Researcher: A helix glutamate sits between a phenylalanine and a short strand in this site on an archaeal uridylate kinase. Our binder is a nanobody, and both chains are numbered sequentially, without antibody numbering.

Target: MITVLSVGGSLINKENGIDTEFLKGIAKILKADDRQFGIVTGGGWTARQTANSVRAKGGSEFEADEEAIKETWKNAKLLVDALRAAKINVYPKVAKDFTEAGNAAKPGKYKIVVMGGTIPGITTDTDSVLLAEKLGAKRLINISNVDAIYDSNPKTNPNARKFDRMTYDELIALANSSDKRTAGTNFVFDMLACKLAARSKIELFFIGGQEANVLNEIKNAIEGTRIKGTVVGEANYNQTPEASS

Starting nanobody: QVQLQESGGGLVQAGGSLRLSCTVSGRTSDIYALGWFRQAAGKGREFVAAMNANIPVTYHTDSVKGRFTISKDSAKNTMYLQMNSLKPEDTAVYYCAHLRTGFRYGRASAYDNWGQGTQVTVSS

Folding the sequences together gives this model.
């Protein structure tokens, strides 16, 4: 069974440089696990600076995305290099598209395949769900600066309610709110990613990369055990009637 | 703690309509979701419909989809089940219940608090 990880670029490429300890920690966890993995890395700080530079020069949003995608590839390469340094059987290149990634993940080939962004106009979260669909993965683990999904912004509402578990319909409804910054403000999983996960029934694990125990949280999510963040899956409402107690 | 009270049950002919009410009191800020279950004589509790307290999402079991509509009036702390095109197999005691957490809308064992129930009888 293949598991897909969506690794926020800010976890790799921080303003003060590359987080080599995070890269080593991830490699250790994946090396110790017998599963295959697909991984998509985001852009982080450098992708934002690059996109802003393109816009400042009069470039289109499409062109800004094209350059930002190249920054995601740099983060993906850093991860590939860390996995190779750990002697993991990783596909030695950043896979450029889902066909290349699918071929690398065929039985008996590579334990791990890594991608960055693919197409201007979609997020690396969407890329990670598409990779999960392509590889037949039923679990996607999102590691970002957002620790869970909330019903309102916990920074401005101390009574914001954390969701331990959600349905796909709840996730989609939250993503559809008229004020994205008000509803689900600590979580950015775009509408396309939500709908693709729902159609393929991919179980989503949302983990905060700033947690002191982030590596244990990743391990728990890979195993499908309890995490501190949010799990999204199918609603369970067409069951045989239960006996009264 | 959350307290629940059903009303609006009764006897109705097949094809008729009823509206059930579930009045909620106590710590209403703790409500994640509310659901309707029904229990026919000699059977377990069957999921009917549910709604999330804060997100505009509702669920209906397949056998009532299109006939039953769940809604709420937050000002009155009341949840409703509008039941149209009633059939004899809809005859049951209907319970409202509080789901404190999670995504298991259809599992009676996931609900923390229950009302006393209201009888709905649909004659053929």
């Amino acid at each position: 069974m293949i598991t897909v990880l969506s690794v926020g670029g800010s976890l790799i490429n921080k303003e003060n440089g590359i987080d080599t300890e995070f890269l080593k920690g991830i490699a250790k966890i994946l090396k110790a696990d017998d599963r295959q993995f697909g991984i998509v890395t985001g852009g982080g700080w450098t992708a934002r600076q690059t996109a802003n530079s393109v816009r400042a020069k009069g470039g289109s949003e499409f062109e800004a995305d094209e350059e930002a995608i190249k920054e995601t590839w740099k983060n993906a390469k850093l991860l590939v290099d860390a996995l190779r340094a750990a002697k993991i059987n990783v596909y030695p290149k950043v896979a450029k598209d889902f066909t290349e990634a699918g071929n690398a993940a065929k039985p008996g080939k590579y334990k791990i395949v890594v991608m960055g962004g693919t197409i201007p106009g979609i997020t690396t979260d969407t890329d990670s769900v598409l990779l999960a669909e392509k590889l037949g993965a039923k679990r996607l683990i999102n590691i970002s600066n957002v620790d869970a999904i909330y019903d309102s912004n916990p920074k401005t509402n101390p009574n914001a309610r954390k969701f331990d578990r959600m349905t796909y319909d709840e996730l989609i409804a939250l993503a559809n709110s008229s004020d994205k910054r008000t509803a689900g403000t600590n979580f950015v999983f775009d509408m396309l990613a939500c709908k693709l996960a729902a159609r393929s029934k991919i179980e989503l694990f949302f983990i905060g990369g700033q947690e002191a125990n982030v590596l244990n949280e990743i391990k728990n999510a890979i195993e499908g055990t309890r995490i501190k963040g949010t799990v999204v899956g199918e609603a369970n409402y067409n069951q045989t009637p239960e006996a009264s107690s | 703690q959350v307290q629940l009270q059903e009303s609006g049950g009764g006897l109705v002919q097949a094809g008729g309509s009823l509206r059930l009410s579930c009045t909620v009191s106590g710590r209403t800020s703790d409500i994640y979701a509310l659901g309707w279950f029904r229990q026919a004589a000699g059977k377990g509790r069957e999921f009917v419909a549910a709604m999330n307290a804060n997100i505009p999402v509702t669920y209906h079991t397949d056998s009532v989809k299109g006939r039953f509509t769940i809604s709420k009036d937050s000002a009155k702390n009341t949840m409703y089940l509008q039941m149209n095109s009633l059939k004899p197999e809809d005859t049951a005691v209907y319970y409202c219940a509080h789901l404190r957490t999670g995504f298991r809308y259809g599992r009676a064992s996931a609900y923390d608090n229950w009302g006393q129930g209201t009888q709905v009888t649909v004659s053929s």

Modeller: That is the target's Glu170, which the binder's Tyr32, Asn52 and Tyr105 hydrogen-bond to. All structures and outcomes here are computed, so experiments might show otherwise.

Researcher: Tell me whether tyrosine in place of Gly102, in CDR3, affects binding.

Modeller: It seems to: predicted binding weakens sharply. Glycine only grazes the target's Arg165, and the variant has no reliable pose. A ring may not fit there. The starting design remains the incumbent, our best so far.

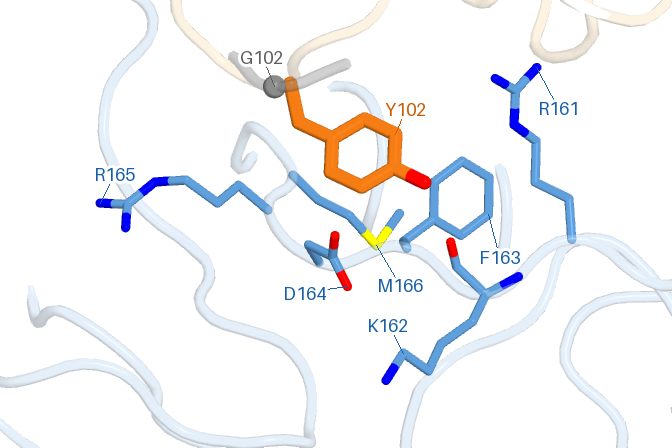
Tyrosine in place of Gly102, overlaid on the earlier pose near target Arg161 to Met166, with old side chains gray, new ones orange and target residues blue. These views use one predicted model apiece and draw its polar contacts as dashes; the text counts only contacts that most of the models share.

Researcher: Could asparagine in place of Arg104 and threonine in place of Arg107, both in CDR3, boost affinity?

Modeller: Yes, predicted binding improves, and both carry forward. Arg104 only brushed the target's Asn236; asparagine hydrogen-bonds to it, and the binder's Tyr105 adds a backbone bond there. Thr107 gives up a salt bridge to target Glu242 and most packing on Gln239. Better pairing with Asn236 may outweigh that, though neither substitution is isolated.

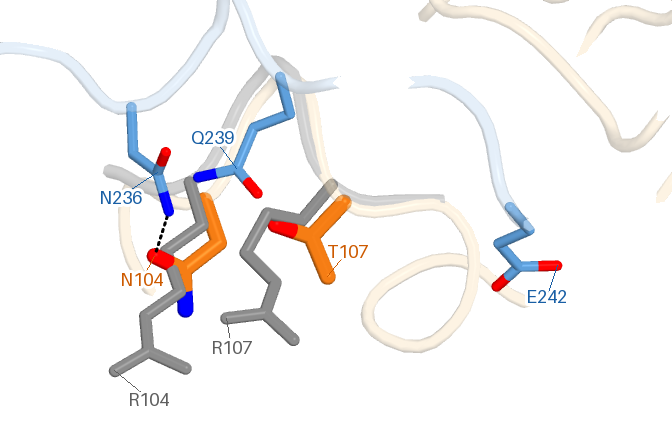
Asparagine in place of Arg104 and threonine in place of Arg107, with target Asn236, Gln239 and Glu242.

Researcher: With glutamate in place of Asn52, in CDR2, should we expect improvement?

Modeller: No, expect a steep decline, with no dependable pose. Asn52 hydrogen-bonds to the target's Glu170, and a second carboxylate would probably repel it. Asparagine stays.

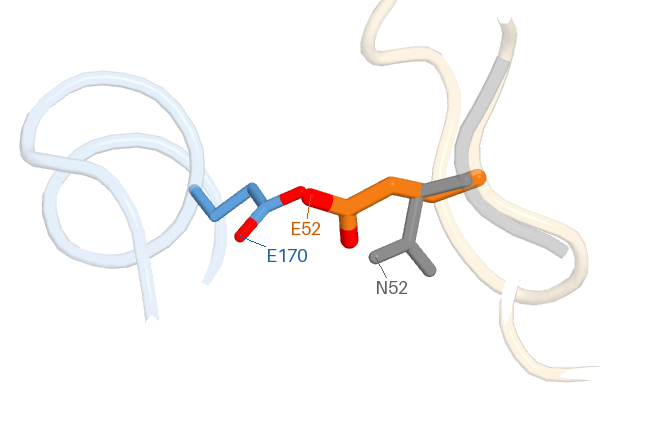
Glutamate in place of Asn52, overlaid on the earlier pose beside target Glu170.

Researcher: Say we put phenylalanine in place of Tyr59, in CDR2. Gain, loss or no real change?

Modeller: A predicted loss, so tyrosine stays. It hydrogen-bonds to the target's Thr167 and rests on Ala235 and Tyr237. Phenylalanine packs against Thr167, Asp169 and Tyr237 but lacks the hydroxyl, whose bond seems to matter.

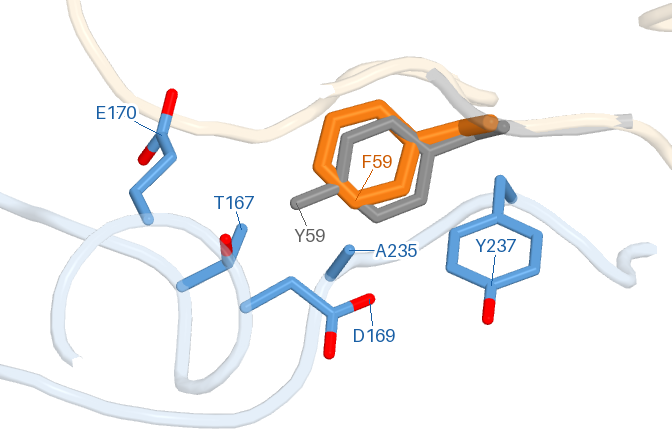
Phenylalanine in place of Tyr59, with target Thr167, Asp169, Glu170, Ala235 and Tyr237.

Researcher: Does arginine in place of Tyr59 affect binding?

Modeller: It seems to: modelled binding falls sharply, and no credible pose emerges. Despite the target's nearby acids, a flexible, charged chain apparently cannot replace the ring and hydroxyl. The incumbent stands.

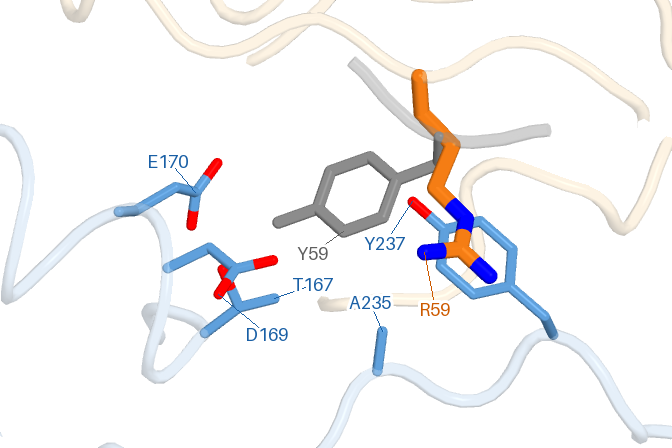
Arginine in place of Tyr59, with target Thr167, Asp169, Glu170, Ala235 and Tyr237.

Researcher: Could alanine in place of Gly102 strengthen binding?

Modeller: No, it likely reduces binding, so glycine stays. Alanine still only skims the target's Arg165, and now Glu170, while the binder's Ser29 loses a backbone bond to target Arg161. Together with the tyrosine result, this suggests the loop needs glycine's small size or flexibility.

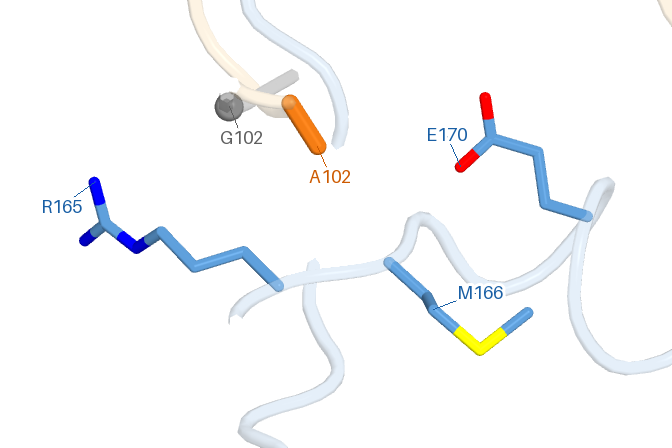
Alanine in place of Gly102, with target Arg165, Met166 and Glu170.

Researcher: If we introduced tryptophan in place of Tyr59, methionine in place of Tyr105 and phenylalanine in place of Gly106, should the binder improve?

Modeller: No, expect a large decline, without a trustworthy pose. The original residues bond to the target's Thr167, Glu170 and Asn236. Added bulk at 59 or 106 could disturb that, but blame cannot be assigned. None is kept.

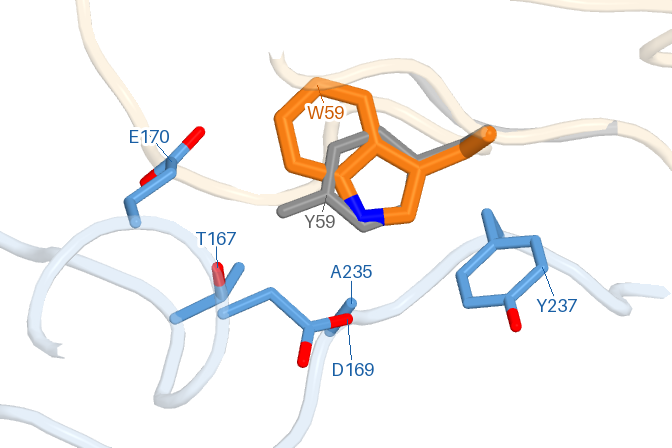
Tryptophan in place of Tyr59, overlaid on the earlier pose with target Thr167, Asp169, Glu170, Ala235 and Tyr237.

Researcher: Say we put isoleucine in place of Phe103, in CDR3. Gain, loss or neither?

Modeller: A predicted gain, making a new incumbent. Phenylalanine lay against the target's Arg165 and Met166. Isoleucine keeps both, reaches Thr167 and Gly233, and pairs backbones with Asn236. The binder's Tyr59 also gains a bond to target Asp169. A compact, branched side chain seems to settle closer against these strands.

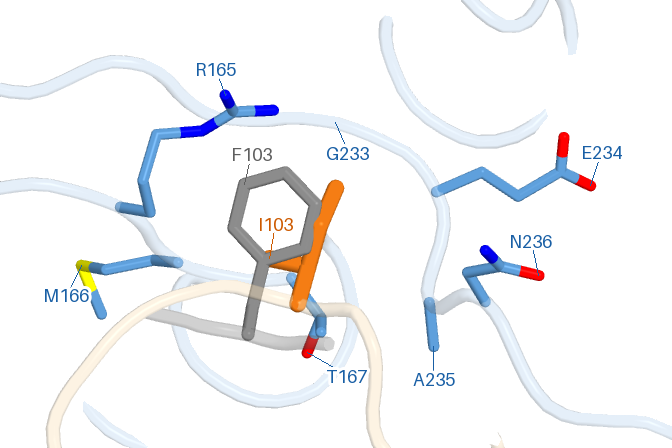
Isoleucine in place of Phe103, with target Arg165 to Thr167 and Gly233 to Asn236.

Researcher: Tell me whether glutamate in place of Tyr32, in CDR1, changes binding.

Modeller: It seems to: predicted binding weakens, and we drop it. Tyrosine packs on the target's Phe163 and Glu170, and hydrogen-bonds to Glu170 and the Arg165 backbone. Glutamate holds no lasting contact, plausibly because it lacks a ring and faces a like charge.

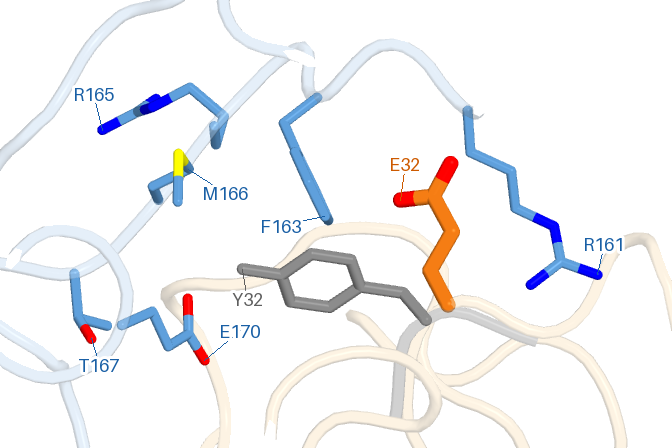
Glutamate in place of Tyr32, with target Arg161, Phe163, Arg165 to Thr167 and Glu170.

Researcher: Could leucine in place of Tyr105, in CDR3, raise affinity?

Modeller: Yes, it likely does, and leucine joins the incumbent. It keeps the backbone bond to the target's Asn236 but loses tyrosine's packing on Thr167 and Glu170 and its bond to Glu170. The binder's Tyr59 switches its bond from target Asp169 to Glu170. These contacts don't explain the gain.

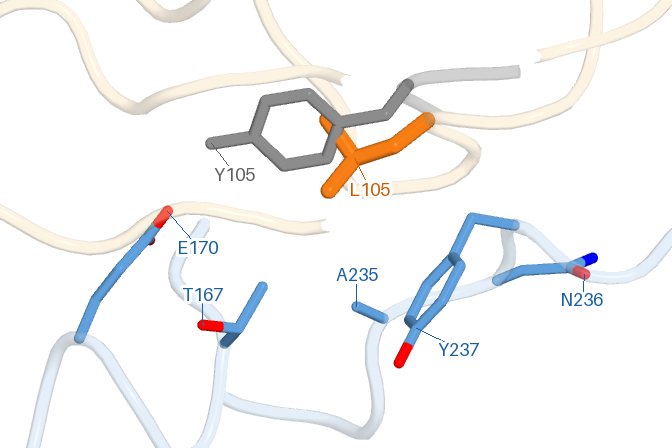
Leucine in place of Tyr105, with target Thr167, Glu170 and Ala235 to Tyr237.

Researcher: With histidine in place of Tyr32, tyrosine in place of Ala33 and serine in place of Asn52, should we expect a better binder?

Modeller: Yes, improvement is expected, and all three carry forward. His32 preserves the packing on the target's Phe163 and Glu170 and the bond to Glu170. Ser52 likewise preserves asparagine's contacts with Glu170. Ala33 made no steady contact, whereas Tyr33 both packs against Glu170 and bonds to it, while Tyr59 returns to target Asp169. Surrounding the carboxylate with donors may help, though this round credits no single substitution.

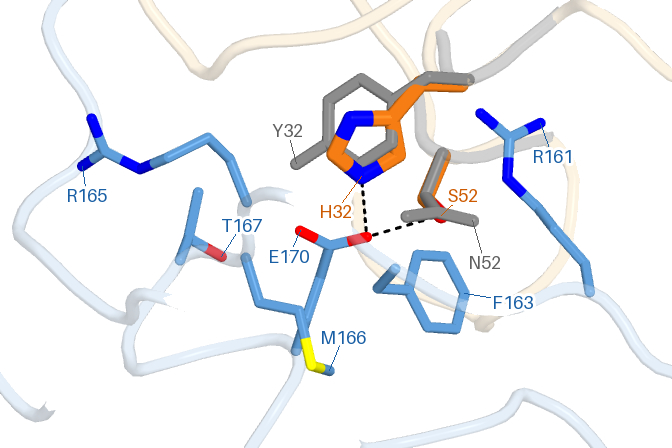
Histidine in place of Tyr32 and serine in place of Asn52, with target Arg161, Phe163, Arg165 to Thr167 and Glu170.

Researcher: Say we put serine in place of Leu99 and phenylalanine in place of Ile103, both in CDR3. Gain, loss or neither?

Modeller: A large predicted loss, so neither stays. Position 99 has no steady target contact either way. Phe103 retains only the target's Arg165, losing Met166, Thr167, Gly233 and the Asn236 backbone bond. That fits the earlier preference for isoleucine, but losing Leu99 could also unsettle the loop.

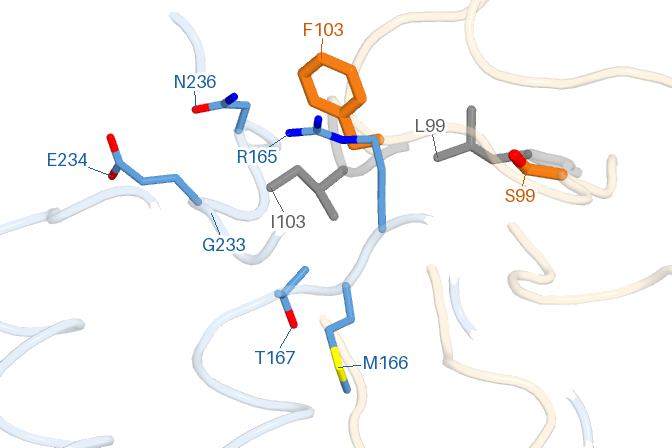
Serine in place of Leu99 and phenylalanine in place of Ile103, with target Arg165 to Thr167, Gly233, Glu234 and Asn236.

Researcher: Do phenylalanine in place of Tyr33, arginine in place of Ser52 and histidine in place of Thr101 affect binding?

Modeller: They seem to: predicted binding weakens, and the incumbent stands. Arg52 forms a salt bridge with the target's Glu170 and reaches Phe163 and the Arg165 backbone. His101 bonds to target Asp164, which threonine only grazed. But Phe33 cannot hydrogen-bond to Glu170, and the binder's His32 loses its bond there and its Phe163 packing. Arginine may displace it, though the substitutions cannot be separated.

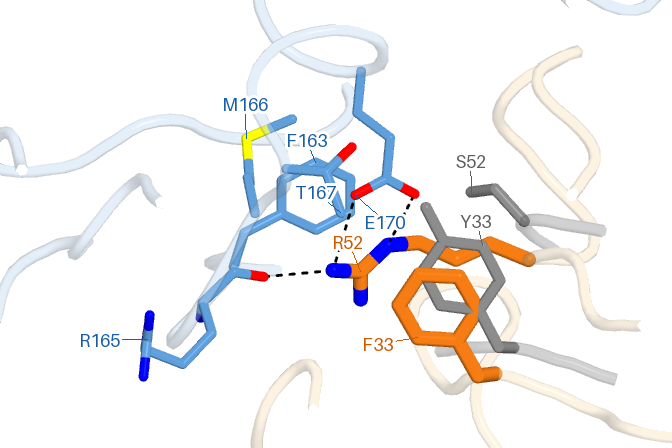
Phenylalanine in place of Tyr33 and arginine in place of Ser52, with target Phe163, Arg165 to Thr167 and Glu170.

Researcher: Could tyrosine in place of Ser52 boost binding?

Modeller: No, it likely reduces binding greatly, so serine stays. Tyrosine leaves the target's Glu170 for Asp151 and Phe163, and the binder's His32 loses both Phe163 and Glu170. The larger side chain probably crowds out its neighbor.

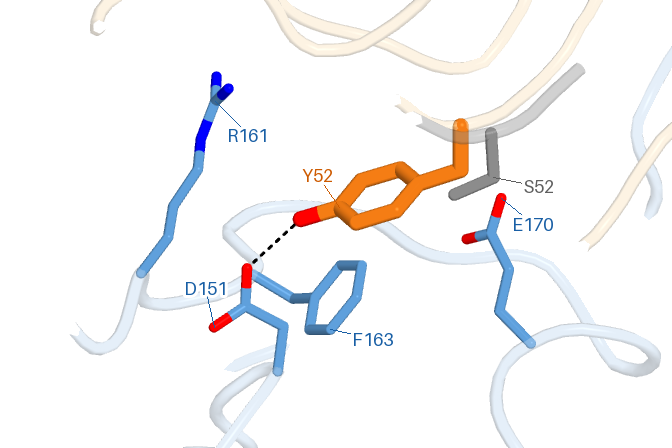
Tyrosine in place of Ser52, with target Asp151, Arg161, Phe163 and Glu170.

Researcher: Which design comes out best?

Modeller: The incumbent carrying His32, Tyr33, Ser52, Ile103, Asn104, Leu105 and Thr107. It is predicted to bind far better than the start, with a confidently modelled interface.

Final nanobody: QVQLQESGGGLVQAGGSLRLSCTVSGRTSDIHYLGWFRQAAGKGREFVAAMSANIPVTYHTDSVKGRFTISKDSAKNTMYLQMNSLKPEDTAVYYCAHLRTGINLGTASAYDNWGQGTQVTVSS

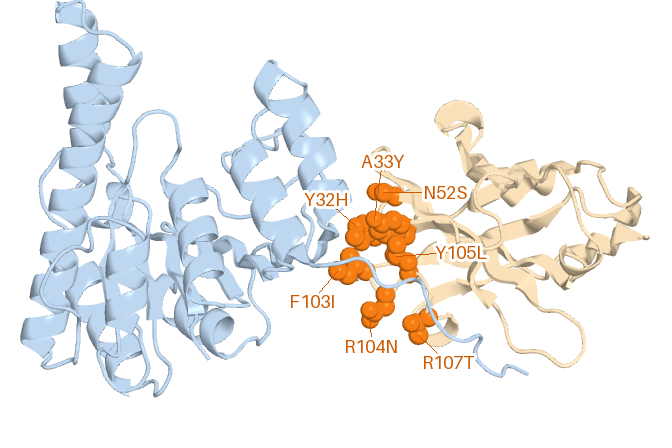
The whole final complex, with the target pale blue, the binder pale orange and side chains that differ from the start as orange spheres.

Researcher: What does this target want from a binder?

Modeller: The predictions favor neutral hydrogen-bond donors around the target's Glu170: rings at binder positions 32 and 33, with 32 also covering target Phe163, and a small polar residue at 52. Position 59 does best as tyrosine, bonding to target Thr167 and Asp169 and packing on Tyr237. In CDR3, they favor glycine at 102, isoleucine at 103 against the target's strands, leucine at 105, and backbone pairing with target Asn236. They argue against acids at 32 or 52, bulk at 52, side chains at 102, phenylalanine at 103 and losing the hydroxyl at 59.